Q: How does a nanobody grip a surface where greasy side chains lie among charged ones, covering the former without stranding the latter away from water? That is the problem at this site on large ribosomal subunit protein uL10 from the Parcubacteria group.

Target: MPLTKEKKQEIVKDLDEKIKKQKAMIFVNFKGLKMDEISKLRSELRKSDAGFTVFKKTLMNIAFKNNQIDVDAKELKEEVGVVFGFSDPISPAKIAYNFSKDNPNLKIVSGFMDGSVISEEQVLELAKLPSREELLGKLVGTIQAPISGFVAVLEGNIKGLIYTLKQVKS

Starting nanobody: DVQLVESGGGVVQPGGSLRLSCVASGYTYFFLGRGWYRQAPGKEREKVAHIFYNGTANYADSAKGRFTISRDESKNTVYLQMNSLRPEDTAAYYCRALEFVPLQPYWGQGTLVTVSS

In silico complex, binder last:
């Protein structure tokens, strides 16, 4: 018996939950990428609360429609995967970009951030912004402003963001 | 606390123009993105226009060619210039902003736009 309707529905449900939790999605072509290279990519992504997942394009389109995302996975040509970032929109873009420099079979195609589709060029610009960790280091070392207040705001907003994600549901 | 205050709504005849403004205050750093959404009675809220931190703008199909999003960073204001208005543009228009640090979205209270003869 081939893949059942119930199994397809489970896959779409999982994808729906990831799309609802994400802060950014980076769409990549991974044709020719070797298994050990994919494992390396996944390892780097895990360090930043991110992941790399491959889905059939038809199941992606169902999930994109469910979440009002104006992306047609069929137009992303060839083998397409999604790099999800769950904590911030910068880390997944940086990791994908840096990985693509050393592994030419991973190619950035486009992305989705702050409710909008973004081009490959916009993903590359996003990758050049400081991460939250880098920004915290720069602010502590460069700006003498109320450091304790800054840290408290970040901690409060991270907790508030987690609470908000739980309230919004998938 | 971030506050977004919209203004510039009103009643206008078809073919007319309006300029919406959204002034932001109480943010710590900058916004990754700001945009305009609208909700007509009985419909879901939909994106109209969005501008990223780098100035790149995106538009819904319904707004392309008629609406222009822009910003004035010196006044912490984002604008929506709406031209060639149609009765179907009648809605409450909301400003939304995504602050970078903390990573959190904020909404304004809305401003009403009515397009009728």
């Amino acid at each position: 018996m081939p893949l059942t309707k119930e199994k397809k529905q489970e896959i779409v449900k999982d994808l729906d939950e990831k799309i609802k939790k994400q802060k950014a999605m980076i769409f990549v072509n991974f044709k020719g990428l070797k298994m050990d290279e994919i494992s390396k990519l996944r390892s780097e992504l895990r360090k930043s609360d991110a992941g790399f997942t491959v889905f059939k394009k038809t199941l992606m389109n169902i999930a994109f429609k469910n979440n009002q995302i104006d992306v047609d996975a069929k137009e992303l040509k060839e083998e397409v995967g999604v790099v999800f970032g769950f904590s911030d929109p910068i880390s997944p873009a940086k990791i994908a970009y840096n990985f693509s420099k050393d592994n030419p079979n991973l190619k950035i195609v486009s992305g989705f951030m702050d409710g909008s589709v973004i081009s490959e060029e916009q993903v590359l610009e996003l990758a050049k912004l400081p991460s939250r960790e880098e920004l915290l280091g720069k602010l502590v070392g460069t700006i003498q402003a109320p450091i304790s207040g800054f840290v408290a705001v970040l901690e409060g907003n991270i907790k508030g963001l987690i609470y908000t994600l739980k309230q919004v549901k998938s | 606390d971030v506050q977004l205050v919209e203004s510039g709504g009103g009643v206008v005849q078809p073919g007319g123009s309006l300029r919406l403004s959204c002034v932001a205050s109480g943010y710590t750093y900058f916004f990754l993105g700001r945009g305009w959404y609208r909700q007509a009675p009985g419909k879901e809220r939909e994106k109209v226009a969005h501008i990223f931190y780098n100035g790149t703008a995106n538009y819904a199909d319904s707004a392309k060619g008629r609406f222009t999003i822009s910003r004035d960073e010196s006044k912490n204001t984002v604008y929506l210039q709406m031209n060639s208005l149609r009765p179907e543009d009648t809605a409450a228009y909301y400003c939304r902003a995504l602050e970078f640090v903390p990573l959190q979205p904020y909404w304004g209270q809305g401003t009403l736009v009515t397009v009728s003869s």

A: We can compare binder mutants with the parent, the best design so far, numbering each chain sequentially rather than by an antibody scheme. Nothing here has been made or tested, so all structures and binding effects are predictions.

Q: What does T56S+V101G do? T56 rests against the target's Q122, and V101 grazes its L135.

A: The calculation rates it about level, so the parent stays. The pose shifts, S56 only brushes Q122, and the G101 backbone hydrogen-bonds to the target's R132. Gain and loss may cancel.

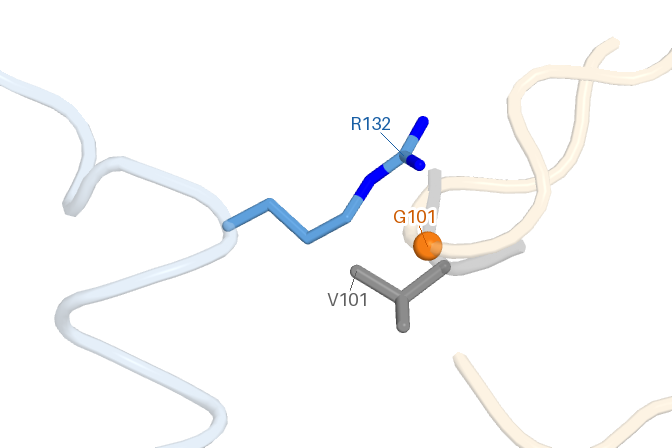
V101G near the target's R132, with the old side chain gray, the new residue orange and target residues blue. In every panel, a dashed line is a polar contact in that particular model; only those that persist from model to model count as bonds in the text.

Q: And L32I+F52R? L32 skims the target's P89 and L129, while F52 lies on its M113, S116 and I118.

A: This comes out behind in the prediction, with no reliable pose. Arginine probably suits that largely greasy patch poorly, though L32I may contribute.

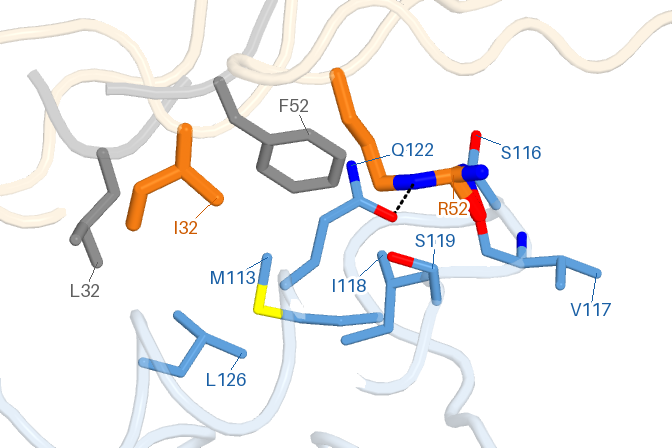
L32I+F52R near the target's M113, S116 and I118.

Q: In G33K+V101M, the old residues lightly touch the target's D114 and L135, respectively.

A: The prediction hardly changes, and neither is kept. In a shifted pose, K33 forms a salt bridge with D114 and M101 packs against L135. The cost of stripping water from lysine may offset these gains.

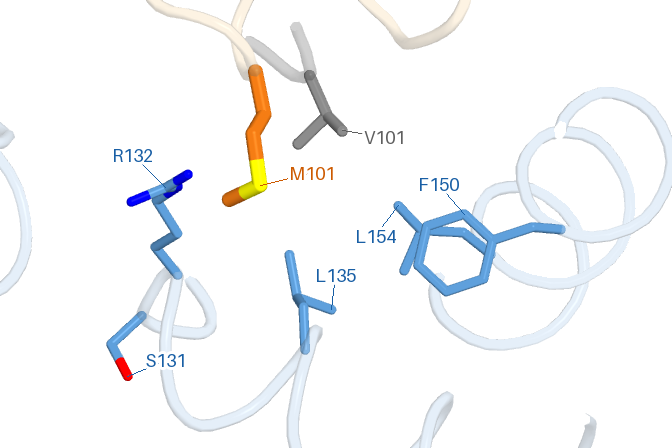
V101M near the target's R132 and L135.

Q: What about T56L+N58E? Both old residues meet the target's Q122, N58 only faintly, as it does S116 and V117.

A: The calculation disfavors it and finds no convincing pose. Added bulk or negative charge could be responsible.

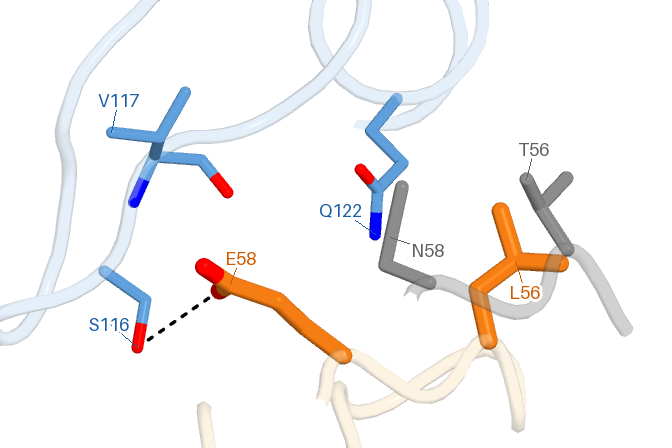
T56L+N58E near the target's S116, V117 and Q122.

Q: Consider Y29Q+L98E. Y29 has no consistent contact, and L98 leans on the target's D114.

A: It falls behind in the prediction, without a dependable pose. Repulsion between the new glutamate and D114 is a plausible cause.

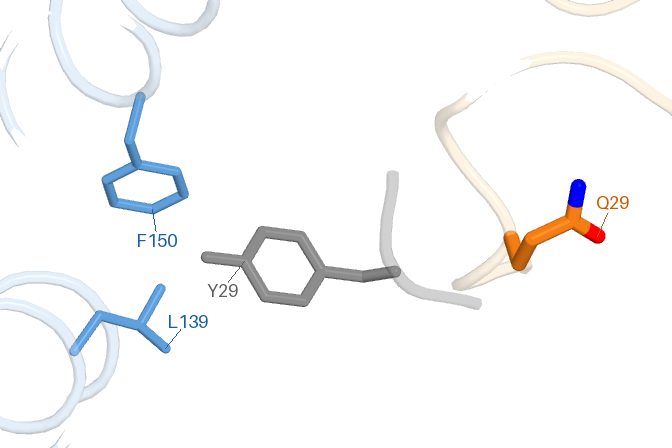
Y29Q near the target's L139 and F150.

Q: How does Y53H+Y106N fare? Y53 hydrogen-bonds to the target's E125 backbone and covers its L129; Y106 makes no lasting contact.

A: It roughly ties in the calculation and is not kept. H53 still covers L129 but lacks the hydrogen bond, which suggests that bond is dispensable. N106 stays out of contact.

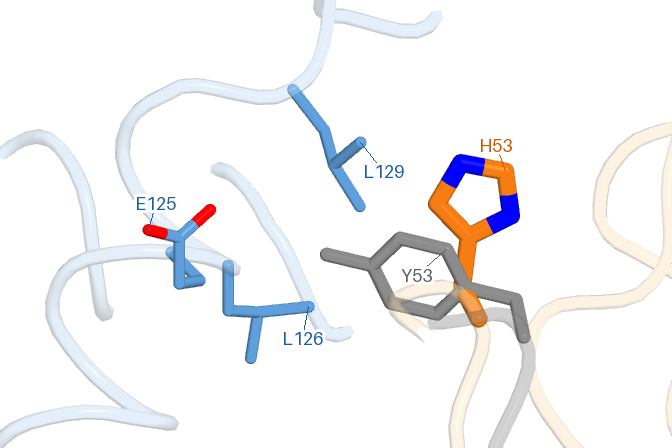
Y53H near the target's E125, L126 and L129.

Q: And Y53F+Y106F, removing the hydroxyl from those same tyrosines?

A: The prediction is about even, so the parent stands. The pose moves, and F53 packs against the target's E125, L126 and L129, perhaps making up for the lost bond. F106 finds no steady partner.

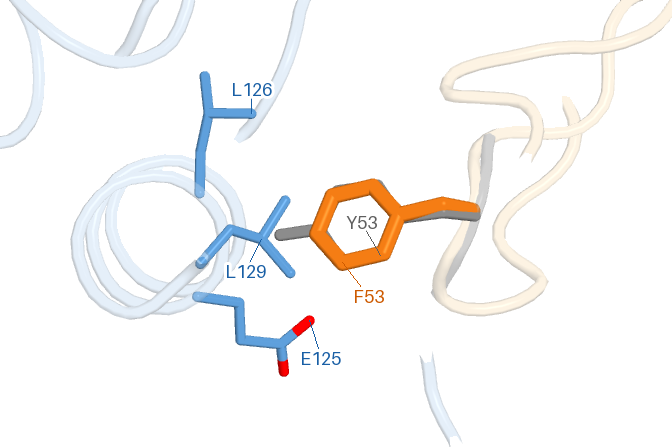
Y53F near the target's E125, L126 and L129.

Q: T56I+L98D changes the residues lying against the target's Q122 and D114.

A: It is disfavored by the calculation, and no trustworthy pose emerges. An acid beside D114 is again suspect, but so is a larger residue at binder position 56.

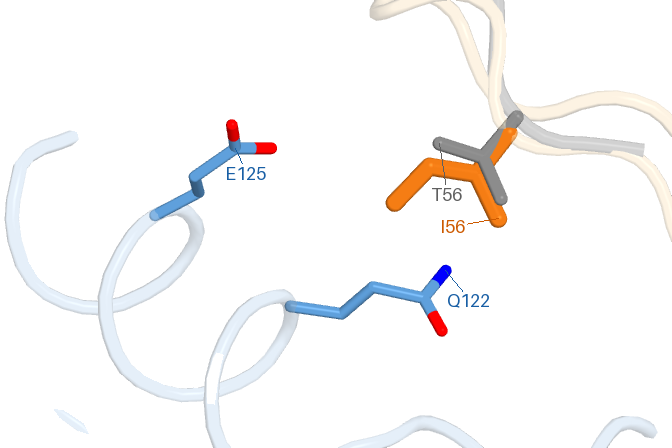
T56I near the target's Q122 and E125.

Q: What of P102T+L103F? P102 grazes the target's R132, and L103 sits against its K23 and P89.

A: This comes out ahead in the prediction and becomes the parent. T102 still only grazes R132, while F103 packs on the target's D88 and P89. Aromatic rings often stack well on proline, though removing the binder's own proline may also help the loop settle.

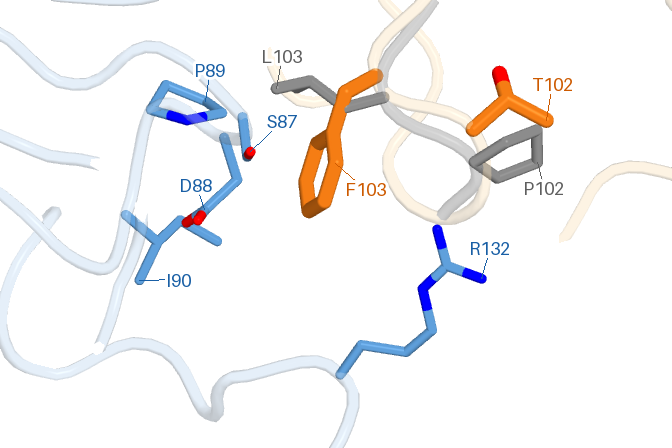
P102T+L103F near the target's D88, P89 and R132.

Q: Take F52Y+F100Q. F52 now contacts the target's M113, I118 and Q122, and F100 its I90 and L135.

A: The calculation strongly disfavors it, leaving no reliable pose. Both mutations bring polar groups to mostly hydrophobic patches, and either could be costly.

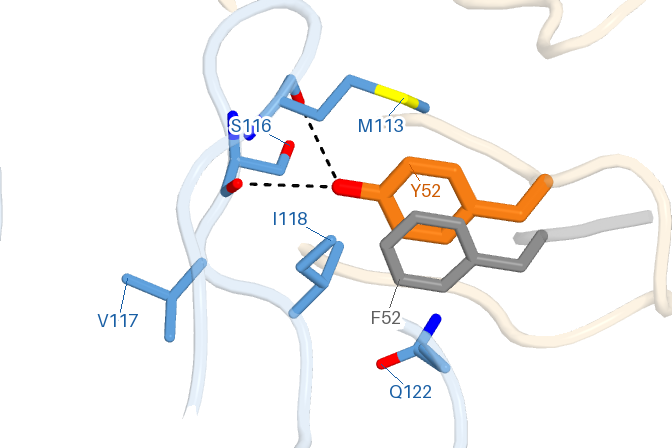
F52Y near the target's M113, I118 and Q122.

Q: How about N54T+L98F? N54 hydrogen-bonds to the target's E125, and L98 rests on its D114.

A: It comes out far ahead in the prediction, and both are carried forward. T54 keeps the bond and adds packing against E125, F98 stays on D114, and the binder's F52 gains the target's E125 and L126. Snugger packing is the likely reason, but the credit cannot be divided.

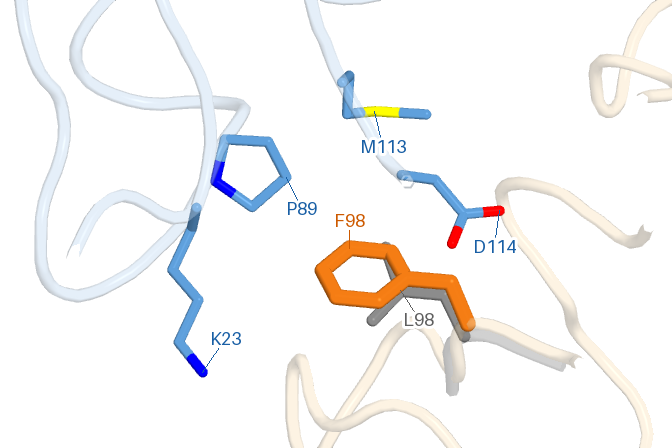
L98F near the target's K23, P89, M113 and D114.

Q: What happens with T54N+F103Y? T54 bonds to and packs on the target's E125. F103 covers its D88, P89 and I90, with a backbone hydrogen bond to K23.

A: The mutant is disfavored by the calculation. N54 holds on to E125 and Y103 adds a hydrogen bond to the target's R132 backbone, but Y103 leaves I90 and the binder's F52 loses E125. The lost packing may outweigh the extra bond.

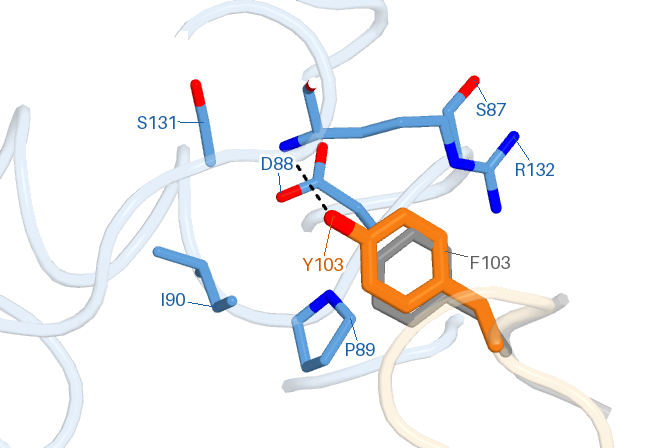
F103Y near the target's D88, P89, I90 and R132.

Q: In T28V+R34P, T28 has no regular partner and R34 just reaches the target's D114.

A: It lands far behind in the prediction, with no credible pose. Such sparse contacts do not explain that; proline may distort the strand leaving CDR1.

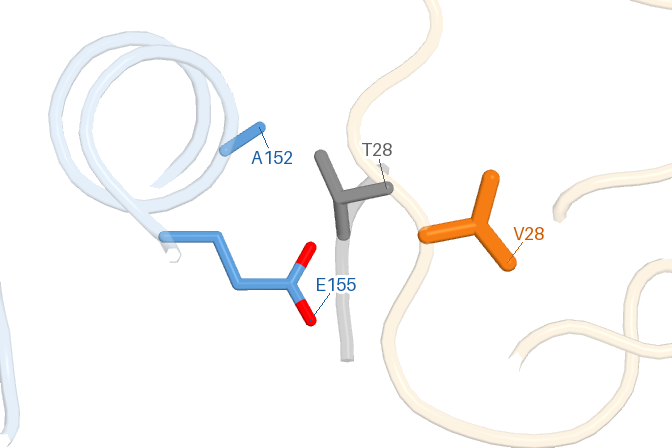
T28V near the target's A152 and E155.

Q: And G26F+F98Y? G26 makes no steady contact, and F98 lies against the target's D114.

A: The calculation disfavors this pair. F26 finds no partner, Y98 remains on D114, and the binder's F52 loses the target's I118. Either mutation might nudge the loops out of alignment.

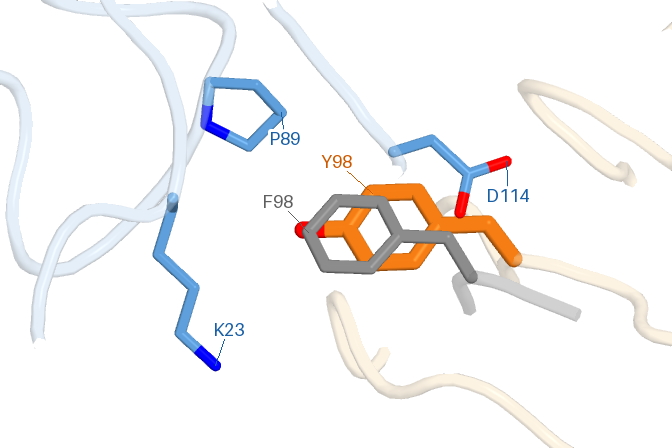
F98Y near the target's K23, P89 and D114.

Q: What about T54V+F100V? T54 hydrogen-bonds to the target's E125, and F100 covers its I90 and L135.

A: It comes out behind in the prediction. V54 packs on E125 without the bond, and V100 scarcely reaches L135. The pose shifts, and the binder's F52 loses the target's E125 and L126. New contacts elsewhere apparently do not compensate.

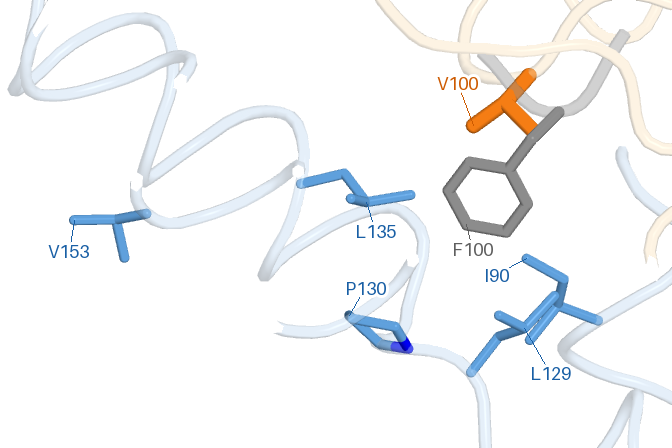
F100V near the target's I90, L129 and L135.

Q: Consider Y53F+V101G. Y53 bonds to the target's E125 backbone and packs on E125 and L129, while V101 brushes its R132.

A: The calculation favors it, making it the parent. In a shifted pose, F53 adds the target's L126 and the G101 backbone hydrogen-bonds to R132. Each mutation appeared earlier in a level mutant, so the benefit may depend on their pairing or on the changed parent.

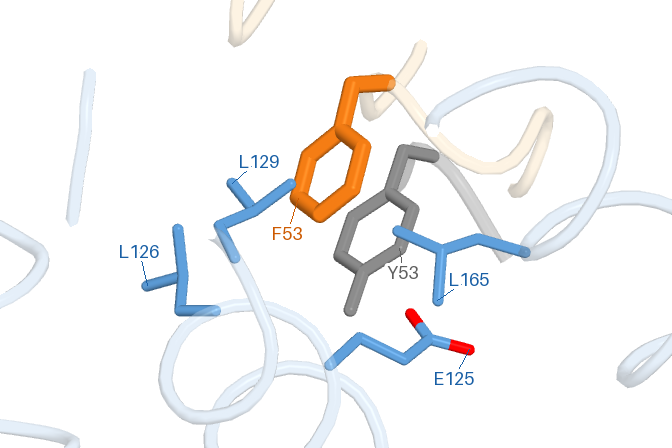
Y53F near the target's E125, L126 and L129.

Q: How does F53D+F98I do? F53 covers the target's E125, L126 and L129, and F98 its M113 and D114.

A: It is heavily disfavored by the calculation, with no dependable pose. Aspartate would put a charge against two leucines and a glutamate, and isoleucine may fill the other ring's space poorly.

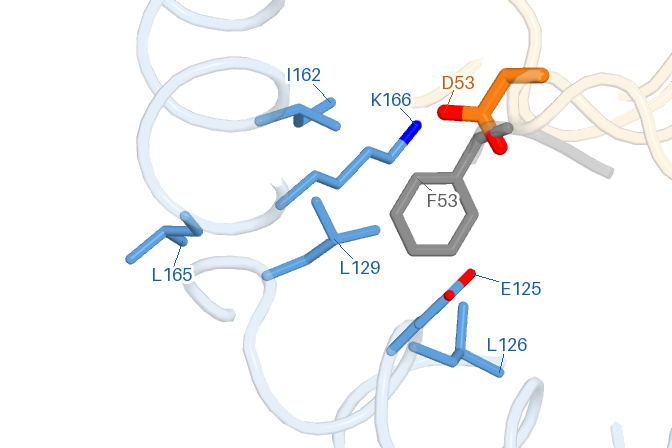
F53D near the target's E125, L126 and L129.

Q: And G101A+F103W? Their backbones bond to the target's R132 and K23, respectively, and F103 packs on its D88 and P89.

A: This comes out behind in the prediction. Both bonds survive and W103 also reaches the target's I90, but the binder's F98 loses the target's M113. Extra bulk at either position may displace CDR3.

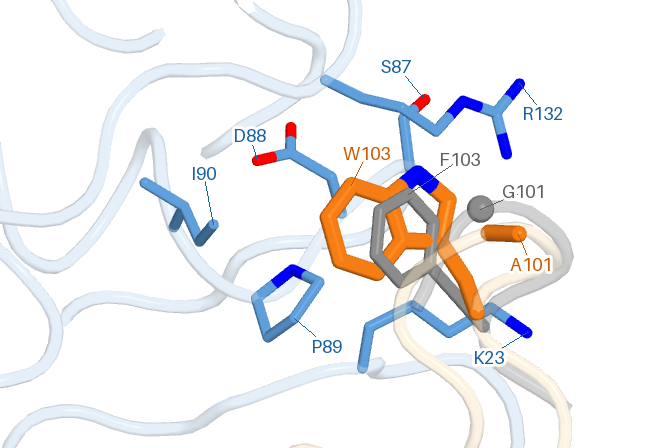
G101A+F103W near the target's K23, D88, P89 and R132.

Q: Which design is best overall?

A: The one carrying Y53F+N54T+L98F+V101G+P102T+L103F. It comes out far ahead of the start in the prediction, with a confidently modelled interface.

Final nanobody: DVQLVESGGGVVQPGGSLRLSCVASGYTYFFLGRGWYRQAPGKEREKVAHIFFTGTANYADSAKGRFTISRDESKNTVYLQMNSLRPEDTAAYYCRAFEFGTFQPYWGQGTLVTVSS

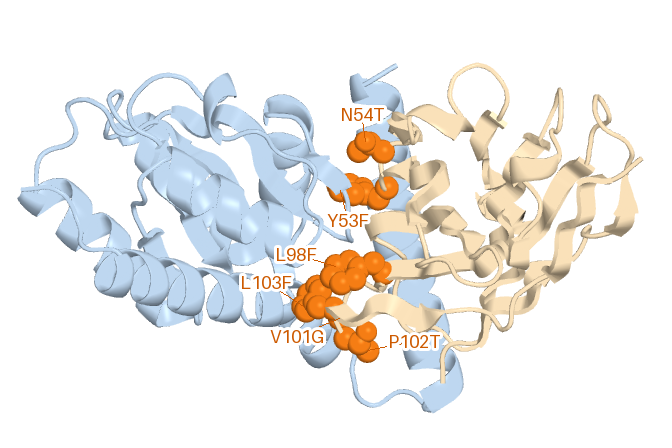
The whole final complex, with the target pale blue, the binder pale orange and the changed side chains as orange spheres.

Q: What does this target want from a binder?

A: The predictions favor aromatic rings supported by well-placed hydrogen bonds. In the binder's CDR2, F52 covers the target's M113, I118 and L126, F53 covers L126 and L129, and a small polar T54 bonds to E125. In CDR3, F98 lies on the target's M113 and D114, F100 on I90 and L135, and F103 on D88 and P89, while the backbone at G101 and F103 bonds to R132 and K23. The binder's H50 and R96 pair with the target's D114, and its K47 with S116, though none of those three is varied here.

Since the mutations come in pairs, the cautions are inferences. The predictions argue against acids at binder positions 53 and 98, polar replacements at 52, loss of the ring at 100, more bulk at 56 and proline at 34. Nor do they reward enlarging F98 or F103, even when that adds a contact.